Engineer: The target is a DUF1033 domain-containing protein from Bacilli: MFKIIYMKADYEPWWQFDGWQDYIVSIEEFEAEEVFENALAEKLGQFRKKFPYENIKNQKYYAFWTHEEREYCEACEDDAQIYHGIIIEKE

The starting design is a 65-residue minibinder: SDEEAREQLKRAMKHVKKEVAMLTKKILETKSEEEARRYAKRIIRLLSQLLGIIIEYIKNKFLNQ

A model of the two together, with the target as the first chain:
């Protein structure tokens, strides 16, 4: 079982802060590794076209962003950078 | 790098500050002790995660001295 989790939050996906599941946009599940690898390559390709900045951690977490996508954080009295996160899960 | 680590810590602090403020508001608005306790447990977990990140930052910063 392989999963591609897409989340959108004001932090990179590798932090796994309590409540991170609330920021999940979609989950795609695959039983066959080849199907998963093809789907992952396609999704990463799409994100790389949209977002100029990317970082990867532990061969499992991808963060994509653009400096223009920010949200005001009232508690912070400042803007917060929005990250599009891809998480790989293998069972 | 120290600059990257510092920025990562700032982002983590910013997120936790936002979530704690939201959860605190929910505690003040709820009439249910059970709900308030659940919100408080979430705050504790977030602060524990942030503390771990802060401790790791301190270790890395001064270990390389």
């Amino acid at each position: 079982m392989f999963k591609i989790i897409y989340m959108k939050a004001d932090y990179e996906p590798w932090w796994q802060f309590d409540g991170w599941q609330d920021y999940i946009v979609s989950i795609e599940e695959f039983e066959a590794e080849e199907v998963f690898e093809n789907a992952l390559a396609e999704k990463l390709g799409q994100f790389r076209k949209k977002f100029p900045y990317e970082n990867i951690k532990n061969q499992k977490y991808y963060a994509f962003w653009t400096h223009e996508e920010r949200e005001y954080c009232e508690a912070c009295e400042d803007d917060a950078q929005i990250y599009h996160g891809i998480i790989i899960e293998k069972e | 790098s120290d600059e990257e680590a510092r920025e990562q810590l700032k982002r983590a602090m910013k997120h936790v500050k936002k979530e704690v403020a939201m959860l605190t508001k929910k505690i003040l608005e709820t009439k249910s002790e059970e709900e308030a306790r659940r919100y408080a447990k979430r705050i504790i977990r977030l602060l524990s995660q942030l503390l771990g990140i802060i401790i790791e930052y301190i270790k890395n910063k001064f270990l390389n001295q």

How does it sit?

Analyst: All structures and binding effects here are computed, not measured. On binder helix 1, H15 nestles among target D10, Y11, F17 and Y23, while R11, K14 and K18 form salt bridges with target E12, D78 and D10, respectively. On helix 2, R42 and R45 pair with target D18. Both helices cover the target's aromatic W15 and F17. Each step edits the best design so far, the parent.

Engineer: Is K18L/Q49V likely to gain or lose affinity?

Analyst: Likely to lose a great deal in the prediction, with no reliable placement. Neither new side chain can replace K18's salt bridge to target D10 or the hydrogen bonds from Q49, on helix 2, to the target's Q16 and D18 backbone. Either loss could matter.

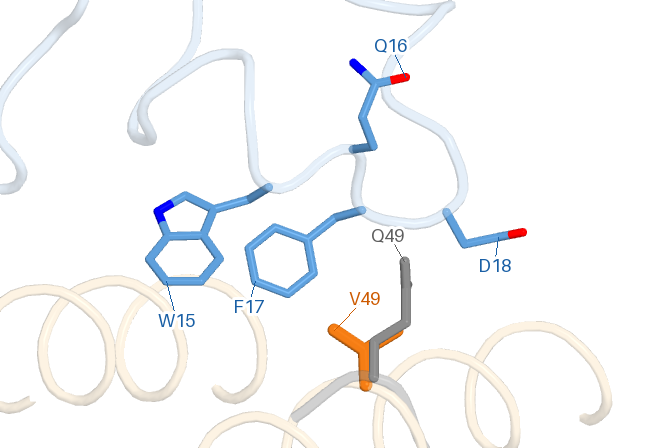
Q49V overlaid on the parent's pose near target Q16, F17 and D18, with the old side chain gray, the new orange and target residues blue. Dashes in these pictures mark polar contacts in a single prediction; the description keeps to bonds found in a majority of the models.

Engineer: After R11Y/K14A/K17R/I53L, does binding go down?

Analyst: Yes, predicted binding falls sharply, and the pose is uncertain. Removing the positive partners of target E12 and D78 is a plausible cause, though contacts with target A75, C76, W15 and F17 could also suffer.

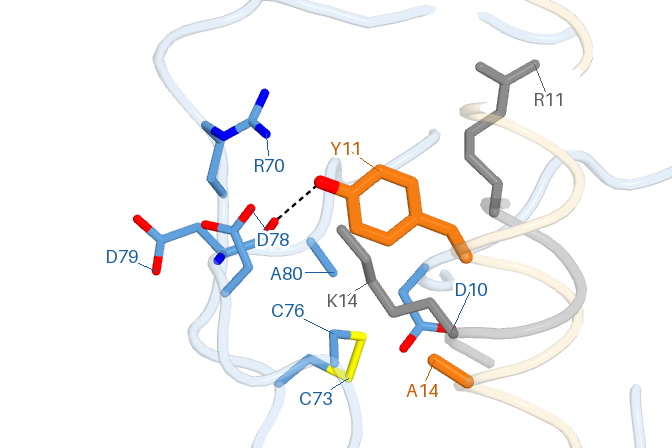
R11Y/K14A with target C76, D78, D79 and A80.

Engineer: Would R11K/A12F/R42H/Q49F leave this design worse at holding the target, or better?

Analyst: Neither, as modelled, so the parent stays. Binder K11 keeps the bridge to target E12, and both new phenylalanines lie against target F17. That packing may offset losing R42's salt bridges and Q49's hydrogen bonds.

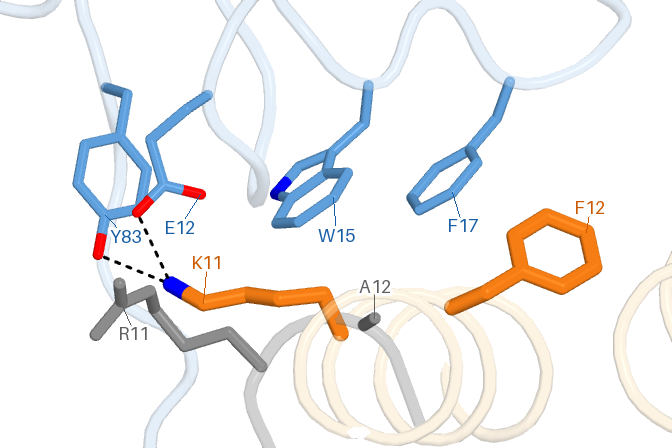
R11K/A12F with target E12, W15, F17 and Y83.

Engineer: How would you class Q8E/H15Q/M22I/K41E: stronger, weaker or unchanged?

Analyst: Much weaker in the prediction, with no dependable pose. Binder H15 hydrogen-bonds to target D10 amid aromatic rings, and glutamine may fit there poorly. Binder Q8 lies against target W15, whereas M22 and K41 have no lasting target contact.

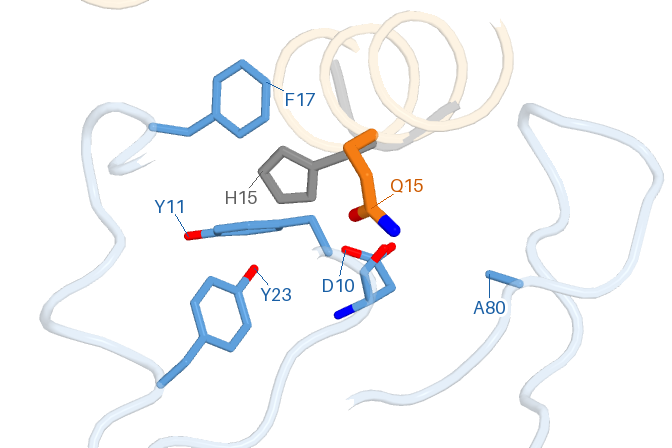
H15Q overlaid on the parent's pose, with target D10, Y11, F17 and Y23.

Engineer: Will the target be bound less tightly after A12F/Q49L?

Analyst: Yes, far less tightly by prediction, and the placement is unresolved. Both original residues touch target F17. Leucine cannot make Q49's hydrogen bonds, but neither can the phenylalanine tolerated alongside A12F earlier, so that loss alone doesn't explain it.

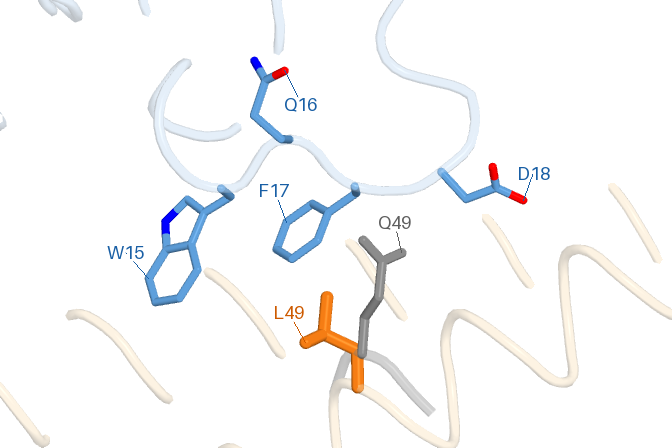
Q49L with target Q16, F17 and D18.

Engineer: Does Q8E/H15Q/R42S/F62Y improve binding, or is it a liability?

Analyst: It's a large predicted liability, leaving no trustworthy pose. Q8E/H15Q recurs, now with removal of the arginine bridging target D18 and D22. Binder F62 has no regular target contact to lose.

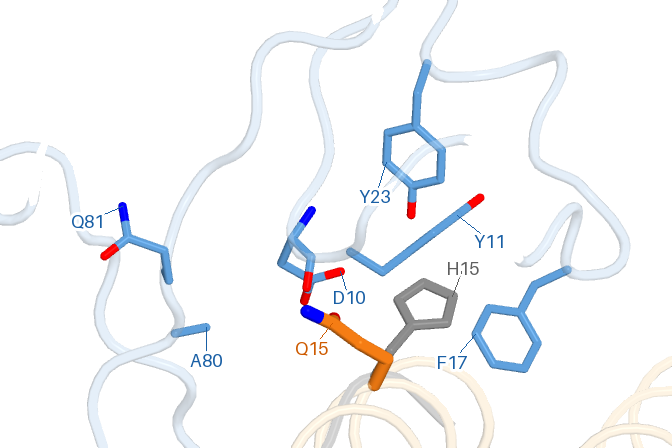
H15Q superimposed on the parent's pose beside target D10, Y11, F17 and Y23.

Engineer: Is Q8W/K14L/H15L/Q49T likely to gain or lose affinity?

Analyst: It is predicted to lose affinity. Binder W8 and L15 find target aromatic rings, but the hydrogen bond from position 15 to target D10 goes. Binder L14 loses target D78, and T49 only grazes target F17. Hydrophobic contact apparently fails to repay the polar losses.

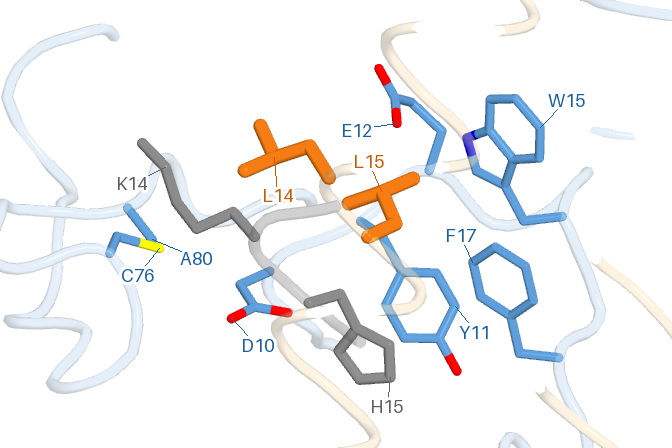
H15L/K14L with target D10, Y11, W15 and F17.

Engineer: Does binding drop after Q8W/A12Y/K17N/L46R?

Analyst: Yes, a steep drop is predicted, without a clear pose. Larger residues might crowd target W15 and F17, and asparagine may not reach the target A75 backbone as K17 does. Arginine also puts charge where binder L46 covers target F17.

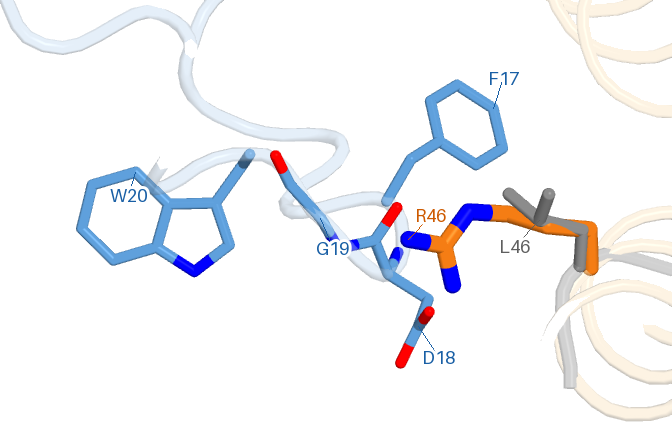
L46R overlaid on the parent's pose near target F17, D18 and G19.

Engineer: Would Q8E/L28E/Y39L/I55L give a poorer binder or a better one?

Analyst: Neither, in the prediction, and the parent stays. Binder E8 trades contact with target W15 for a place near the like-charged target E12, while the other positions stay off the interface. This tolerance points toward H15Q in the earlier Q8E/H15Q losses.

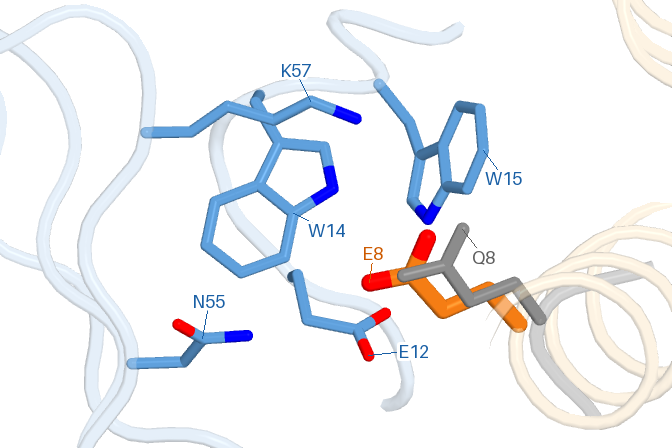
Q8E with target E12, W15 and K57.

Engineer: Where does R11E/K14W/H15W/K18N fall: stronger, weaker or unchanged?

Analyst: Far weaker, as computed, with no settled placement. Helix 1 gives up the charges facing target E12, D78 and D10. Glutamate may repel target E12, and tryptophan may overfill the histidine's site.

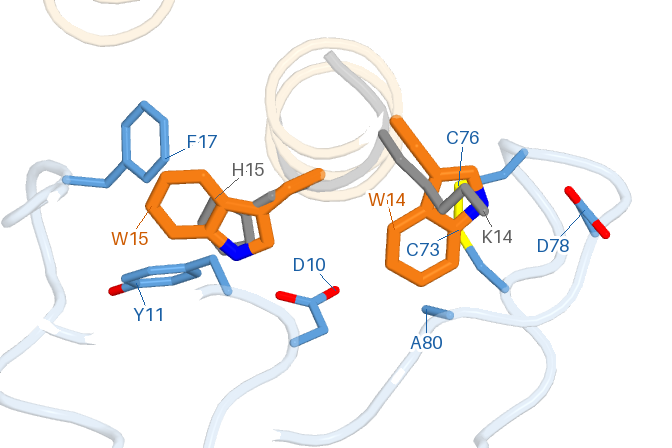
H15W/K14W laid onto the parent's pose, with target D10, Y11, F17 and D78.

Engineer: Will Q8N/R45I/Q49Y/I53G loosen binding?

Analyst: Yes, looser binding is expected, and the pose is doubtful. Isoleucine cannot keep R45's bridge to target D18. Glycine removes the side chain covering target W15 and F17 and may destabilize helix 2.

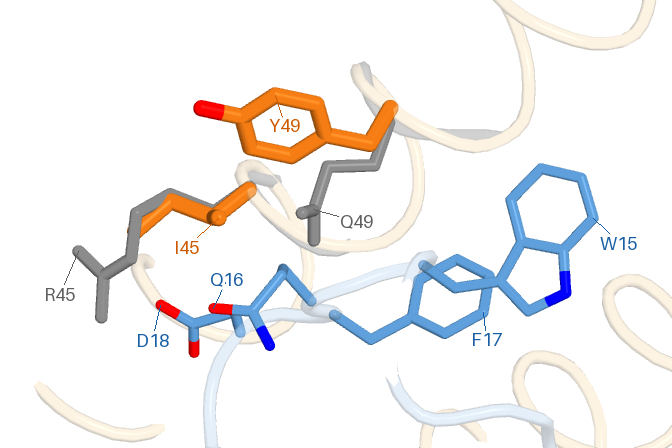
Q49Y/R45I overlaid on the parent's pose near target Q16, F17 and D18.

Engineer: Is Q8S/K14A/K17R/K18L an improvement or a liability?

Analyst: A major predicted liability, with no reliable pose. The lysines pairing with target D78 and D10 both become nonpolar, which probably suits this acidic surface poorly, although neither edit is isolated.

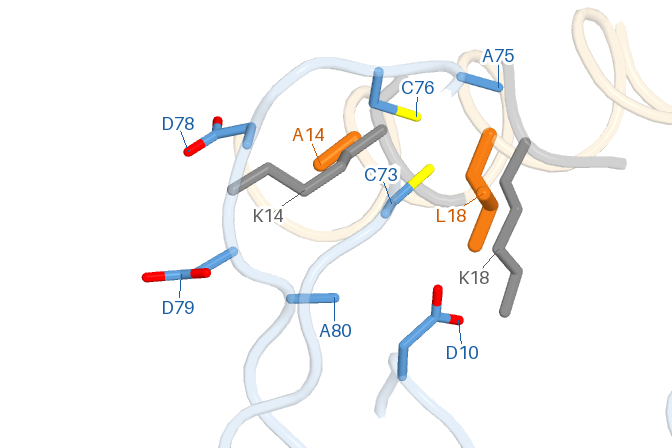
K18L/K14A with target D10, C73, C76 and D78.

Engineer: Should K14G/A21Y gain or lose affinity?

Analyst: It is expected to lose affinity, and its placement is unclear. Glycine forfeits K14's bridge to target D78 and its hydrogen bond to the target D79 backbone. Tyrosine adds bulk on helix 1 where A21 just brushes target A75.

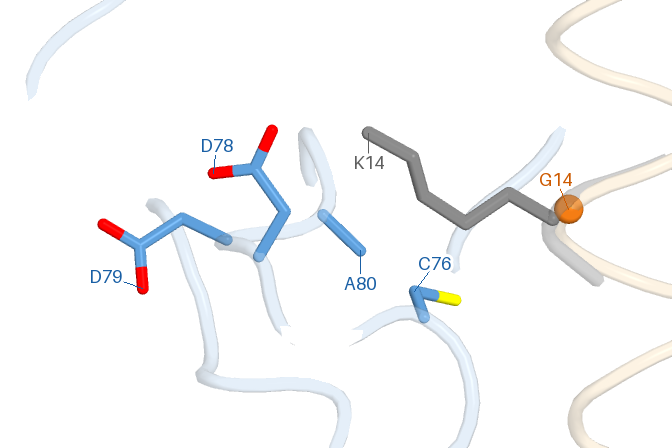
K14G with target C76, D78, D79 and A80.

Engineer: Does binding go down with R11M/E19Y?

Analyst: No, predicted binding stays level, and the parent is retained. The bridges to target E12 and D78 disappear. However, binder Y19 on helix 1 hydrogen-bonds to target D10 and rests against Y11 and Y23, where E19 only bonds to Y23. That may compensate.

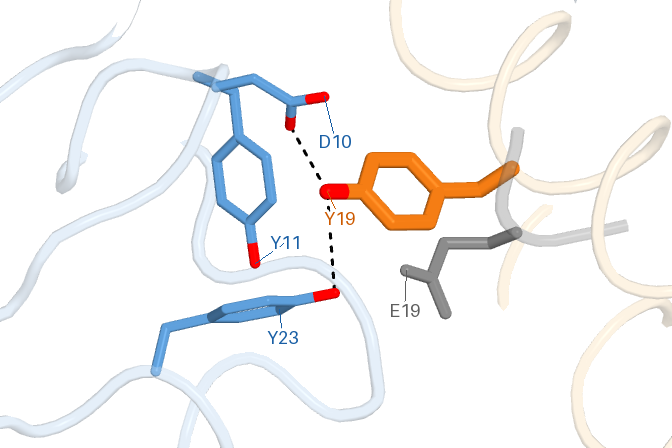
E19Y with target D10, Y11 and Y23.

Engineer: With L46Y/Q49R, would the design be worse at binding the target, or better?

Analyst: Worse, as modelled. Binder Y46 gains a hydrogen bond to the target D18 backbone, but Q49's backbone bonds vanish and neither position still covers target F17. Binder H15 also loses target D10, suggesting the disturbance reaches helix 1.

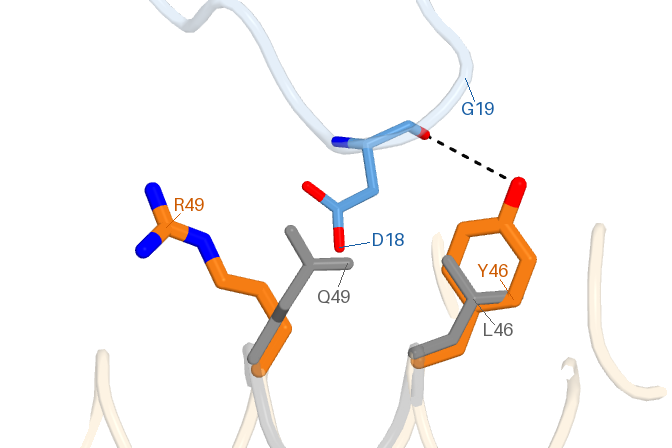
Q49R/L46Y near target D18 and G19, with the parent laid onto the new pose.

Engineer: Is H15Y/K17S stronger, weaker or unchanged?

Analyst: Weaker by prediction, with an uncertain pose. Tyrosine keeps a ring but may be too long to bond to target D10 as histidine does. Serine may fall short of target A75 and C76, which K17 reaches.

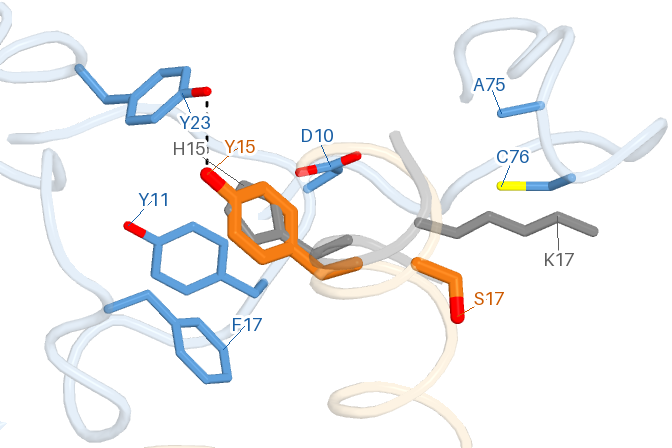
H15Y/K17S with target D10, Y11, A75 and C76.

Engineer: Will the target be held less tightly after A12T/I55K?

Analyst: No, much more tightly, the prediction says, and this becomes the parent. Binder T12 touches both target W15 and F17, where alanine reaches only F17, and binder R11 adds packing against target E12. Threonine's small branched side chain may fill a gap. Binder K55, on helix 2, makes no lasting target contact, but its share cannot be separated.

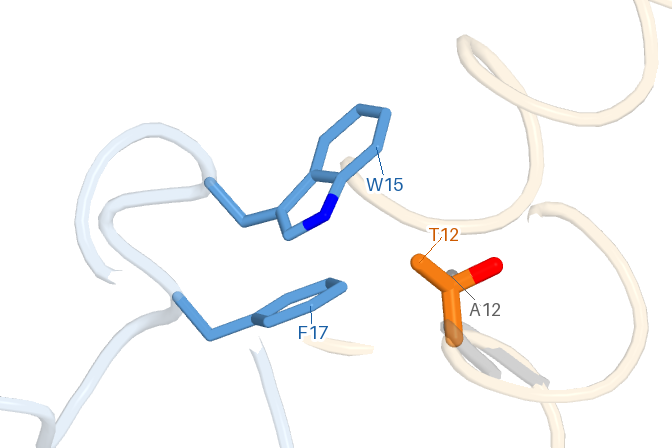
A12T with target W15 and F17.

Engineer: Does H15Q/K55I help, or is it a liability?

Analyst: It's a severe predicted liability, leaving no dependable pose. Losing the histidine's fit against target D10 and the nearby rings is again a plausible cause, though undoing I55K may contribute.

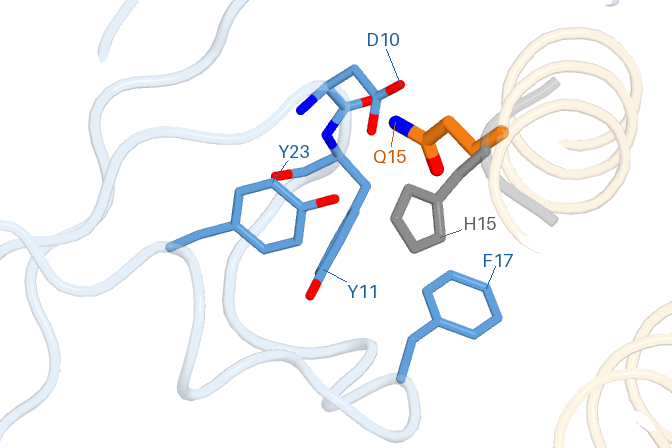
H15Q laid onto the parent's pose among target D10, Y11, F17 and Y23.

Engineer: Is M13K/Y39L/K41E/K59W likely to gain or lose affinity?

Analyst: A gain is predicted, and it becomes the parent. Binder position 13 is on helix 1 and the others are on helix 2. None consistently touches the target before or after, so contacts don't explain the gain.

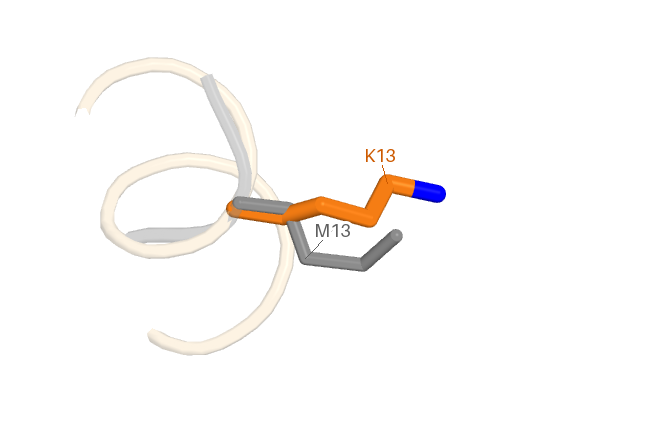
M13K, with no target residue near enough to draw.

Engineer: Which design is best overall?

Analyst: The one carrying A12T/M13K/Y39L/K41E/I55K/K59W, which has a confidently modelled interface and is predicted to bind far better than the start: SDEEAREQLKRTKKHVKKEVAMLTKKILETKSEEEARRLAERIIRLLSQLLGIIKEYIWNKFLNQ

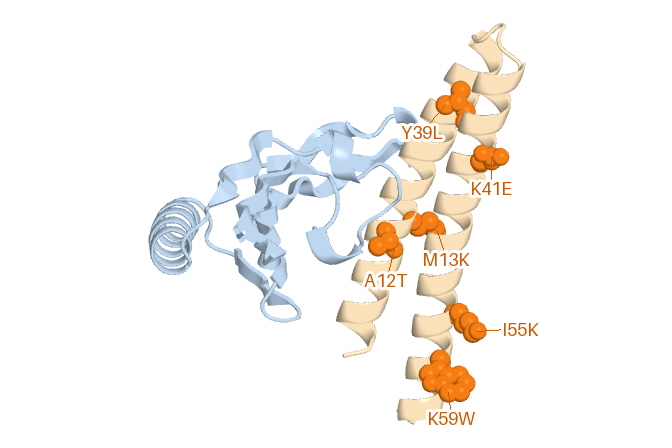
The whole final complex, with the target pale blue, the binder pale orange and side chains that differ from the start as orange spheres.

Engineer: What does this target want from a binder?

Analyst: The predictions favor close packing over target W15 and F17, surrounded by partners for the target's acids. Binder T12, V16, L46 and I53 supply that packing with small branched or aliphatic side chains. Histidine is favored at binder position 15, where it combines ring contacts with a hydrogen bond to target D10. Binder K14, K18 and R45 supply positive charge for target D78, D10 and D18, while K17 lies along target A75 and C76, and Q49 bonds to the target backbone.

The predictions disfavor replacing binder K14, H15, K17 or K18, since every variant doing so fares worse, though always with other edits present. They also caution against uncovering target F17 or stripping several polar contacts from helix 1. Binder positions 8, 11, 19 and 42 tolerate change in some combinations, while Q49 gives way without a net cost only in the combination that places phenylalanine there.